Q: What chemical problem does this site on ribosomal protein uL22c from Phaeodactylum tricornutum pose?

A: A binder has to cover an exposed, greasy patch of methionine, isoleucine and phenylalanine while accommodating the amides and charges of both signs around it. Every structure and binding outcome here is a computer prediction, with nothing measured.

Q: The target sequence is: MSNTQSVTAVAKYIRMSPHKIRRVLDQIRGRSYQEALMILEFLPYDAGGPIWQVIHSAAANAKHNSGLDKKKLIIDKVFADEGPKLKRIRPRAQGRAYKILKPTCHITVVMKAID

The starting binder, a 72-residue minibinder, is: PSPEEYLEEMLELSEEQRNVLYGKIEKRFLENKKAAKKKIDRYLKALEKREDDPIARQVMSDLKEIKKKVLQ

Structure prediction before any mutation:
Amino acid sequence: MSNTQSVTAVAKYIRMSPHKIRRVLDQIRGRSYQEALMILEFLPYDAGGPIWQVIHSAAANAKHNSGLDKKKLIIDKVFADEGPKLKRIRPRAQGRAYKILKPTCHITVVMKAID
Amino acid sequence: PSPEEYLEEMLELSEEQRNVLYGKIEKRFLENKKAAKKKIDRYLKALEKREDDPIARQVMSDLKEIKKKVLQ
């Protein structure tokens, strides 16, 4: 009858710590796509933007590739992996510079269709 | 994305799903009342165009109550 499929989207090199991202992912894990979208829209988390883009991309891929209705999509798995740290050079008032390591992460979203 | 694009998503949620969302909104928006007012007002204005929909009227009433709680 219908094919239950999963759709995956990944955003790499997001310039935020995995910890900050995971706090927001915990808010949407297991919820429907539509519910997750509204949670991200109304909650003013800095991490909401990148996560919104990943789940939106996953839903668009599901429709484009498999014709799946967004109303039947559930956030099955969401997780963040540590990415490389980015070195930034900060000038100091006395002319000396120092390095700061800025975290990055990779966000993975897996959505599944339900009947 | 604009409130018009999200409005259909909001109206398609079940009452239980909306109640969960409202709880999260209340908790989080107490930390940033200005952003809360701005966003709620945008959705209230969009919902005014859908007053013929009983669900839209219910959501409008719910958001007005949240706005009152958050801004006081």
């Amino acid at each position: 009858m219908s094919n239950t499929q999963s759709v995956t989207a990944v955003a790499k090199y997001i310039r935020m710590s995995p910890h900050k991202i995971r706090r927001v992912l915990d808010q949407i894990r297991g919820r429907s796509y539509q519910e997750a979208l509204m949670i991200l829209e109304f909650l003013p988390y800095d991490a909401g933007g990148p996560i919104w883009q990943v789940i939106h991309s996953a839903a668009a891929n599901a429709k484009h590739n498999s014709g799946l209705d967004k109303k039947k999509l559930i956030i099955d798995k969401v997780f963040a992996d540590e990415g490389p740290k980015l070195k930034r050079i900060r000038p100091r008032a006395q002319g000396r510079a120092y390095k700061i390591l800025k975290p990055t992460c990779h966000i993975t979203v897996v959505m599944k269709a339900i009947d | 994305p604009s409130p018009e694009e999200y409005l259909e998503e909001m109206l398609e949620l079940s009452e239980e799903q909306r109640n969960v969302l409202y709880g999260k909104i209340e908790k989080r928006f107490l930390e940033n009342k200005k952003a809360a007012k701005k966003k709620i007002d945008r959705y209230l204005k969009a919902l005014e165009k859908r007053e013929d929909d009983p669900i839209a009227r219910q959501v409008m009433s719910d958001l007005k109550e949240i706005k009152k709680k958050v801004l006081q």

How do they meet?

A: The binder's M10, L21, I25, F29 and Y43 cover the target's M38, I39 and F42. Around that patch, binder helix 1 reaches target Q34, W52 and K70, helix 2 reaches Q27 and P44, and helix 3 meets E41. This is the initial parent sequence, and a variant replaces it only if predicted to bind better.

Q: Is the E12D+E48K variant a predicted upgrade or downgrade?

A: Neither; a sideways move. In helix 1, D12 keeps the hydrogen bond E12 makes to target Q34 and adds a salt bridge to K71, with no evident benefit. Position 48, in helix 3, has no lasting target contact either way.

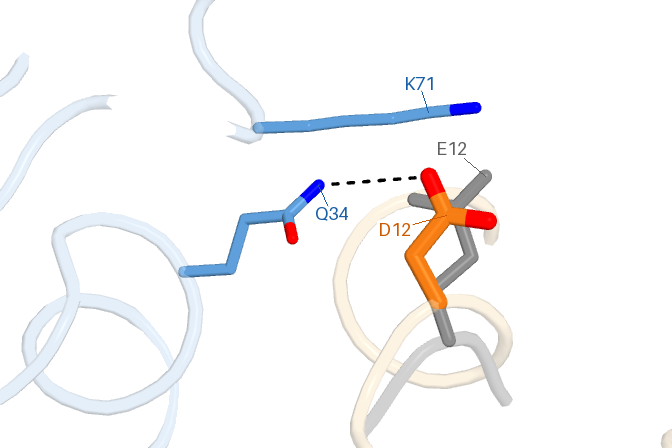
E12D beside target Q34 and K71, with the old side chain gray, the new one orange and target residues blue. Throughout, dashed lines are the polar contacts of just the one model drawn; the text follows the consensus of the predictions, so the two can differ.

Q: Would L13F+L21G+Y43F be preferred over the parent sequence?

A: No, the parent is predicted to bind better, and the variant has no reliable placement. Glycine removes the side chain covering target M38 and I39, F43 lacks the hydroxyl that bonds to E41, and F13 adds bulk beside Q34 and E35. Any of these could be responsible.

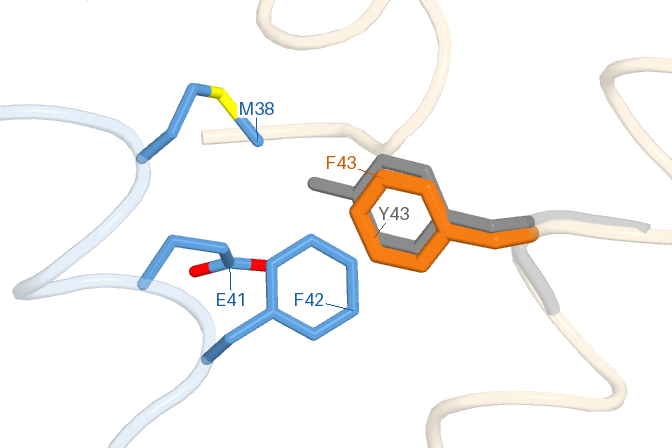
Y43F laid onto the parent's pose, with target M38, E41 and F42.

Q: Is complex formation favoured or disfavoured by P1N+E12L?

A: Neither, as modelled. N1 gives up the terminal proline's contact with target W52, and L12 trades the Q34 hydrogen bond for packing against K71. Both original contacts seem dispensable.

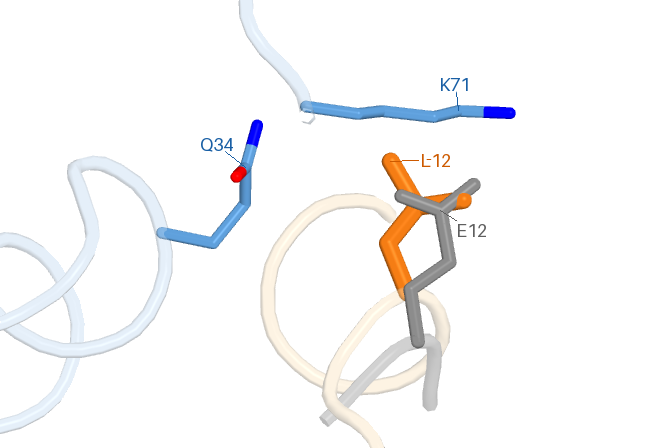
E12L with target Q34 and K71.

Q: What is the expected effect of P1L+K39L?

A: Diminished binding, with no dependable pose. The binder's K39 lies against target E41 and F42, pairing with the E41 carboxylate and hydrogen-bonding to its backbone. Leucine can make neither polar interaction, a likelier cause than the change at the tolerant position 1.

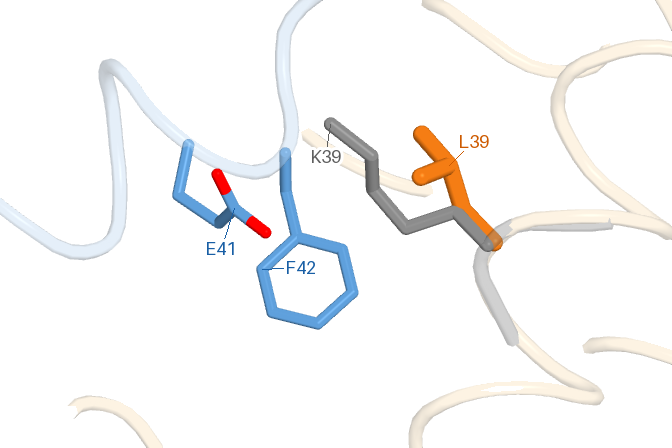
K39L placed on the parent's pose, with target E41 and F42.

Q: Is K24M+K39L an upgrade or a downgrade?

A: A predicted downgrade, with the docking uncertain. M24 removes a positive charge near target R31, but also the lysine's hydrogen bond to Q27. K39L recurs in a weaker variant, which casts suspicion on it without isolating it.

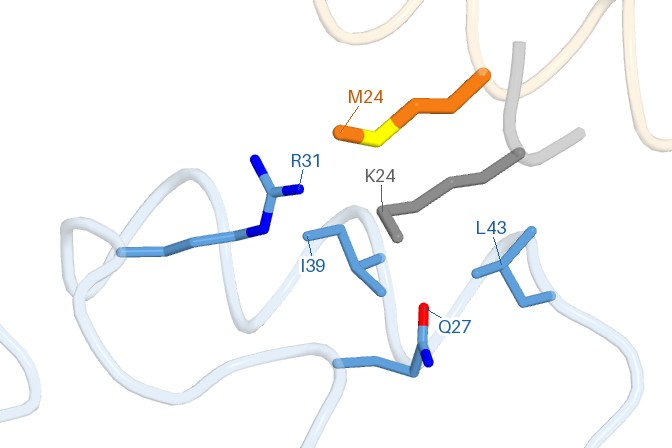
K24M with target Q27, R31, I39 and L43.

Q: Would E9K+R28K be preferred over the parent?

A: No, the model prefers the parent and cannot place this variant with confidence. The binder's E9 bonds to target Q34 and pairs with K70, so lysine there plausibly brings repulsion. K28 keeps its charge but loses the flat guanidinium of an arginine that rests against target L43, P44 and Y45.

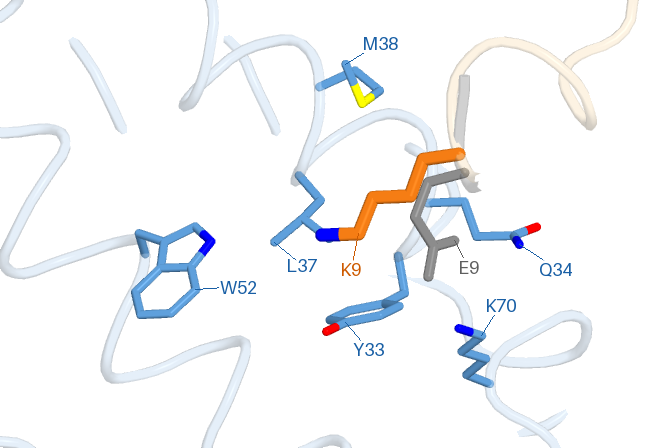
E9K on the parent's pose, with target Y33, Q34, L37, M38, W52 and K70.

Q: Does E9R+E12D favour or disfavour the complex?

A: It disfavours it in the prediction, leaving no clear binding mode. E12D is tolerated alongside E48K, so R9 is the likelier cause, again putting a positive charge near target K70.

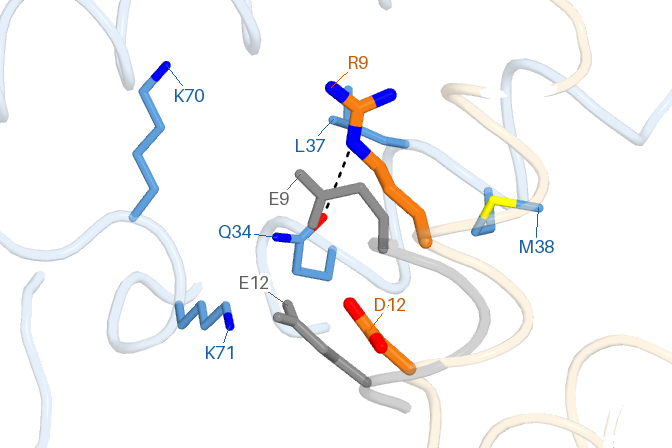
E9R+E12D with target Q34, L37, M38, K70 and K71.

Q: What should P1W+Y43R do to binding?

A: It is expected to diminish it, and the pose is unresolved. The binder's Y43 lays its ring against target F42 and bonds to E41. Arginine could pair with E41 but may replace the ring poorly. A bulky W1 near target W52 could also interfere.

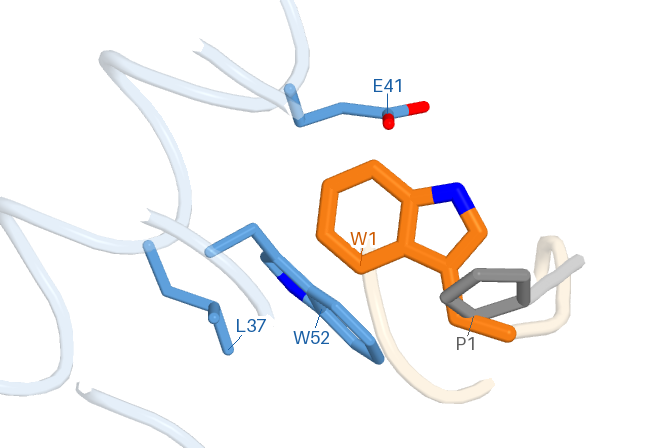
P1W overlaid on the parent's pose, with target L37, E41 and W52.

Q: Upgrade or downgrade for Y6E+K24F+K39F?

A: A computed downgrade, without a trustworthy pose. The binder's Y6 touches target M38, E41 and W52, so glutamate there puts an acid near an acid. Meanwhile, F39 removes a countercharge for E41 and F24 cannot hydrogen-bond to Q27. Their shares cannot be separated.

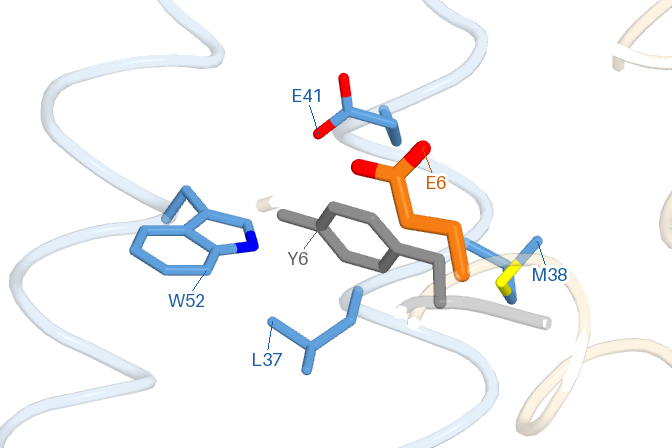
Y6E with target L37, M38, E41 and W52.

Q: Would E9D+E12D be preferred over the parent?

A: Yes, it is predicted to bind better and becomes the parent sequence. D9 keeps the bonds to target Q34 and K70 while shifting its packing from L37 to Q34, and D12 pairs with K71. Since E12D brings no gain in its earlier pairing, the shorter acid at 9 probably matters, perhaps by holding similar bonds with less flexibility.

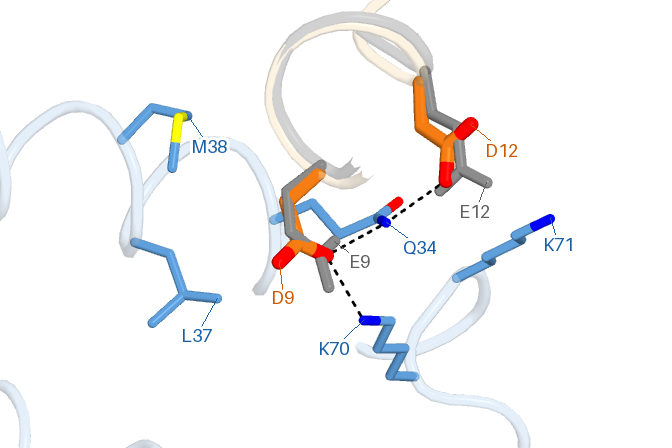
E9D+E12D with target Q34, L37, M38, K70 and K71.

Q: Is the complex favoured or disfavoured by L13F+R28L?

A: Strongly disfavoured in the model, which finds no convincing arrangement. The binder's loop residue L13 fits against target Q34, E35 and M38, where a ring may be too bulky. L28 also forfeits the arginine's reach along L43, P44 and Y45, including a hydrogen bond to Y45 in this parent.

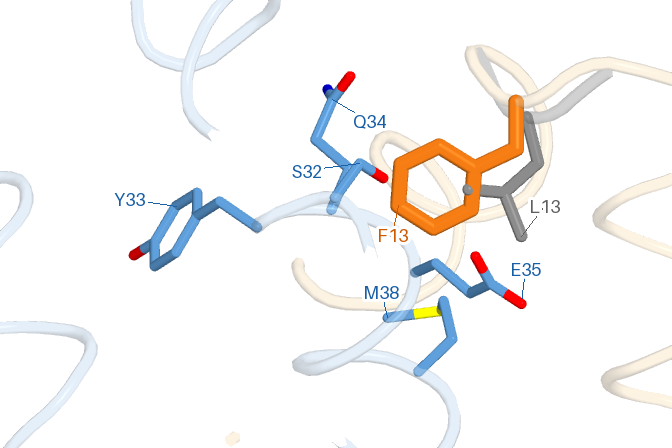
L13F set on the parent's pose, with target S32, Y33, Q34, E35 and M38.

Q: What effect is expected from L13K+L21T?

A: Much weaker binding, with no settled pose. Both leucines touch target M38, and L21 also covers I39 and F42. A charged residue and a small polar one probably cover this greasy surface poorly, even with E35 near the new lysine.

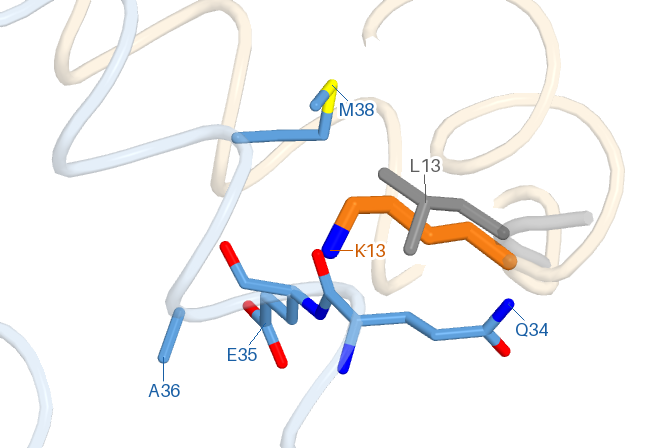
L13K on the parent's pose, with target Q34, E35, A36 and M38.

Q: Is D9E+M10I an upgrade or a downgrade?

A: A large predicted downgrade, and the placement is unreliable. Restoring the longer acid near target K70 presumably undoes the earlier gain. In addition, branched isoleucine may not follow the flexible M10 onto target M38 and F42.

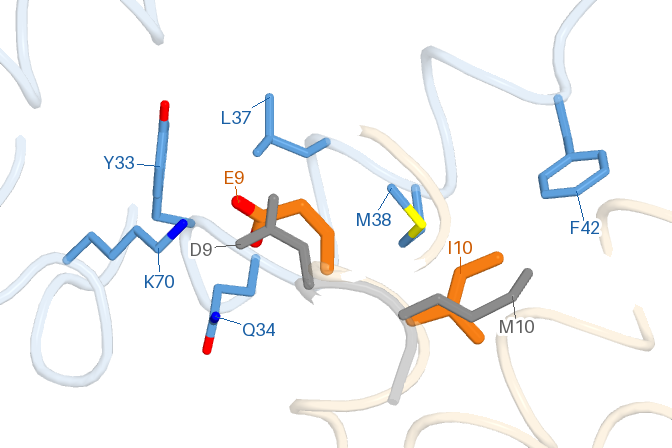
D9E+M10I laid onto the parent's pose, with target Y33, Q34, L37, M38, F42 and K70.

Q: Would D12N+F29D be preferred over the parent?

A: No; neither is predicted to bind better. N12 only grazes target Q34 and K71, so the aspartate's bonds to them appear to add little. Position 29, in helix 2, has no persistent target contact in this parent or the variant.

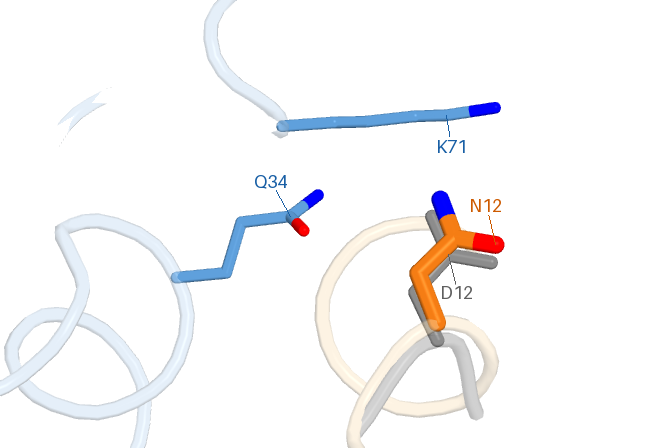
D12N with target Q34 and K71.

Q: Does D9L+I25V favour or disfavour complex formation?

A: Neither, by prediction. L9 gives up the bonds to target Q34 and K70 but packs against Q34, L37 and M38, so nonpolar contact may compensate. V25 still touches F42. Elsewhere, the binder's P1 replaces Y6 against W52, and D12 loses its Q34 bond. The parent stays.

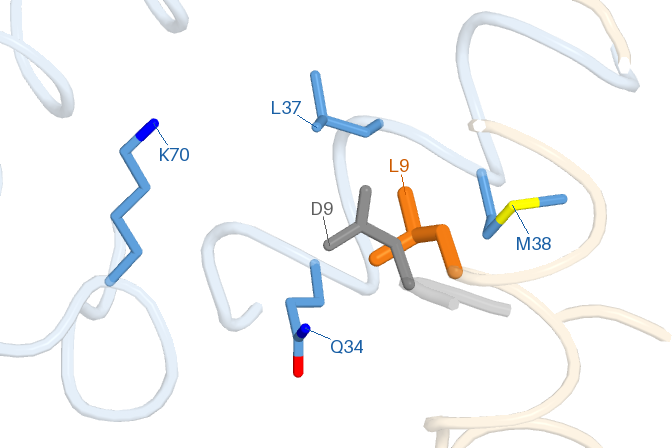
D9L with target Q34, L37, M38 and K70.

Q: What is the expected effect of D9F+L21F+K24Y?

A: Sharply diminished binding, with no credible pose. F9 removes the partner of target K70, though L9 suggests that loss is bearable. Rings replacing D9 beside Q34, L21 over M38 and K24 beside I39 may together crowd the interface, but none can be singled out.

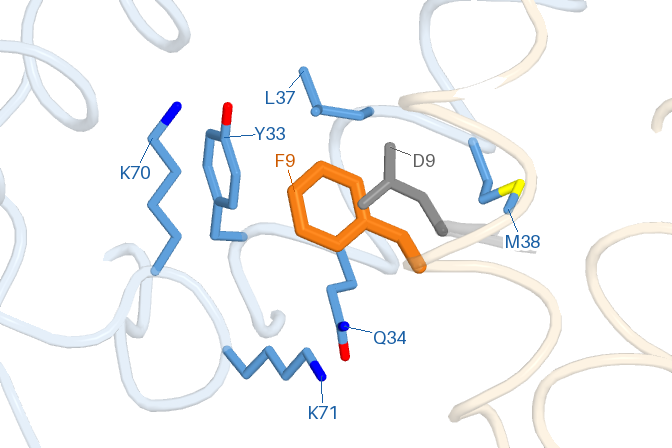
D9F with target Y33, Q34, L37, M38, K70 and K71.

Q: Upgrade or downgrade for D12E+K24P?

A: A large downgrade in the prediction, with the pose in doubt. E12 merely restores the starting residue beside target Q34. Proline is the likelier cause, since it breaks backbone hydrogen bonding within helix 2, where that helix meets target I39.

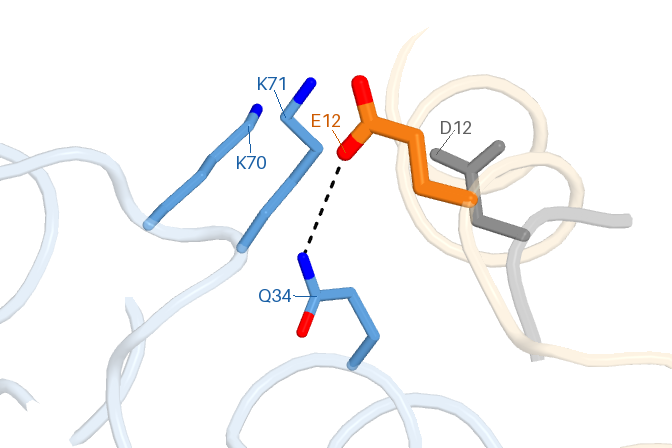
D12E with target Q34, K70 and K71.

Q: Would D12A+K24Y be preferred over the parent?

A: Yes, it is predicted to bind far better and becomes the parent sequence. Y24 removes the positive charge near target R31, hydrogen-bonds to Q27 and packs against Q27, I39 and L43. The binder's R28 leaves L43, while its E31 gains contact with P44 and its I40 with F42. A12 hardly reaches Q34, so the tyrosine is the more plausible contributor, though it is not isolated. That would point to D9F or L21F in the earlier variant containing Y24.

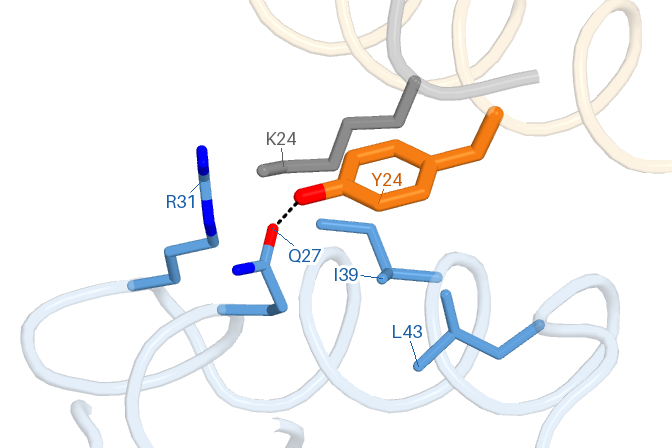
K24Y with target Q27, R31, I39 and L43.

Q: Is complex formation favoured or disfavoured by P3M+Y6K+E15P?

A: Favoured in the model, so these mutations are kept. K6 exchanges the tyrosine's packing on target L37, M38 and W52 for a salt bridge to E41, while the binder's K39 loses its own. Along helix 1, E5 now bonds to target H56, E8 pairs with K70, and D9 shifts from L37 to M38. Neither M3 nor P15 holds a target contact, but either could influence helix geometry, so the credit remains shared.

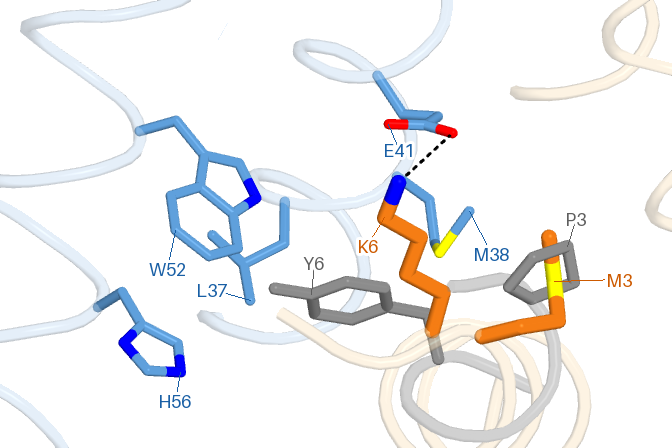
Y6K and P3M with target L37, M38, E41, W52 and H56.

Q: Which design comes out best overall?

A: That last variant, which differs from the start by P3M+Y6K+E9D+E12A+E15P+K24Y. It has a confidently modelled interface and is predicted to bind far better than the starting binder.

Its sequence is: PSMEEKLEDMLALSPEQRNVLYGYIEKRFLENKKAAKKKIDRYLKALEKREDDPIARQVMSDLKEIKKKVLQ

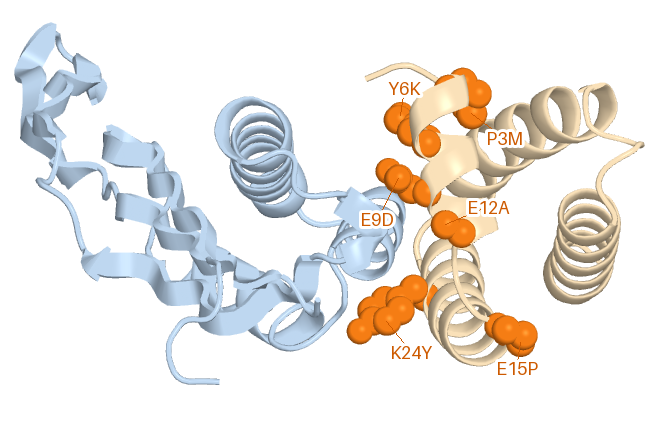
The whole final complex, with the target pale blue, the binder pale orange and side chains that differ from the start as orange spheres.

Q: What does this target want from a binder?

A: The predictions favour nonpolar cover for target M38 and F42, supplied by the binder's M10, L13, L21, Y43 and a branched aliphatic residue at 25. At the rim, they favour tyrosine at 24 to bond with target Q27 and cover I39 and L43, and aspartate at 9 for Q34 and K70, although leucine is tolerated there. Target E41 is well served by K6 and the Y43 hydroxyl, with K39 bonding to its backbone. The best design also keeps R28 against target P44, while position 12 accepts varied side chains.

The predictions argue against positive charge at 9, acid at 6, proline at 24, nonpolar replacements for K39, and exchanging L13 or L21 for rings or for small or polar residues. Each of those warnings is an inference from variants carrying several mutations.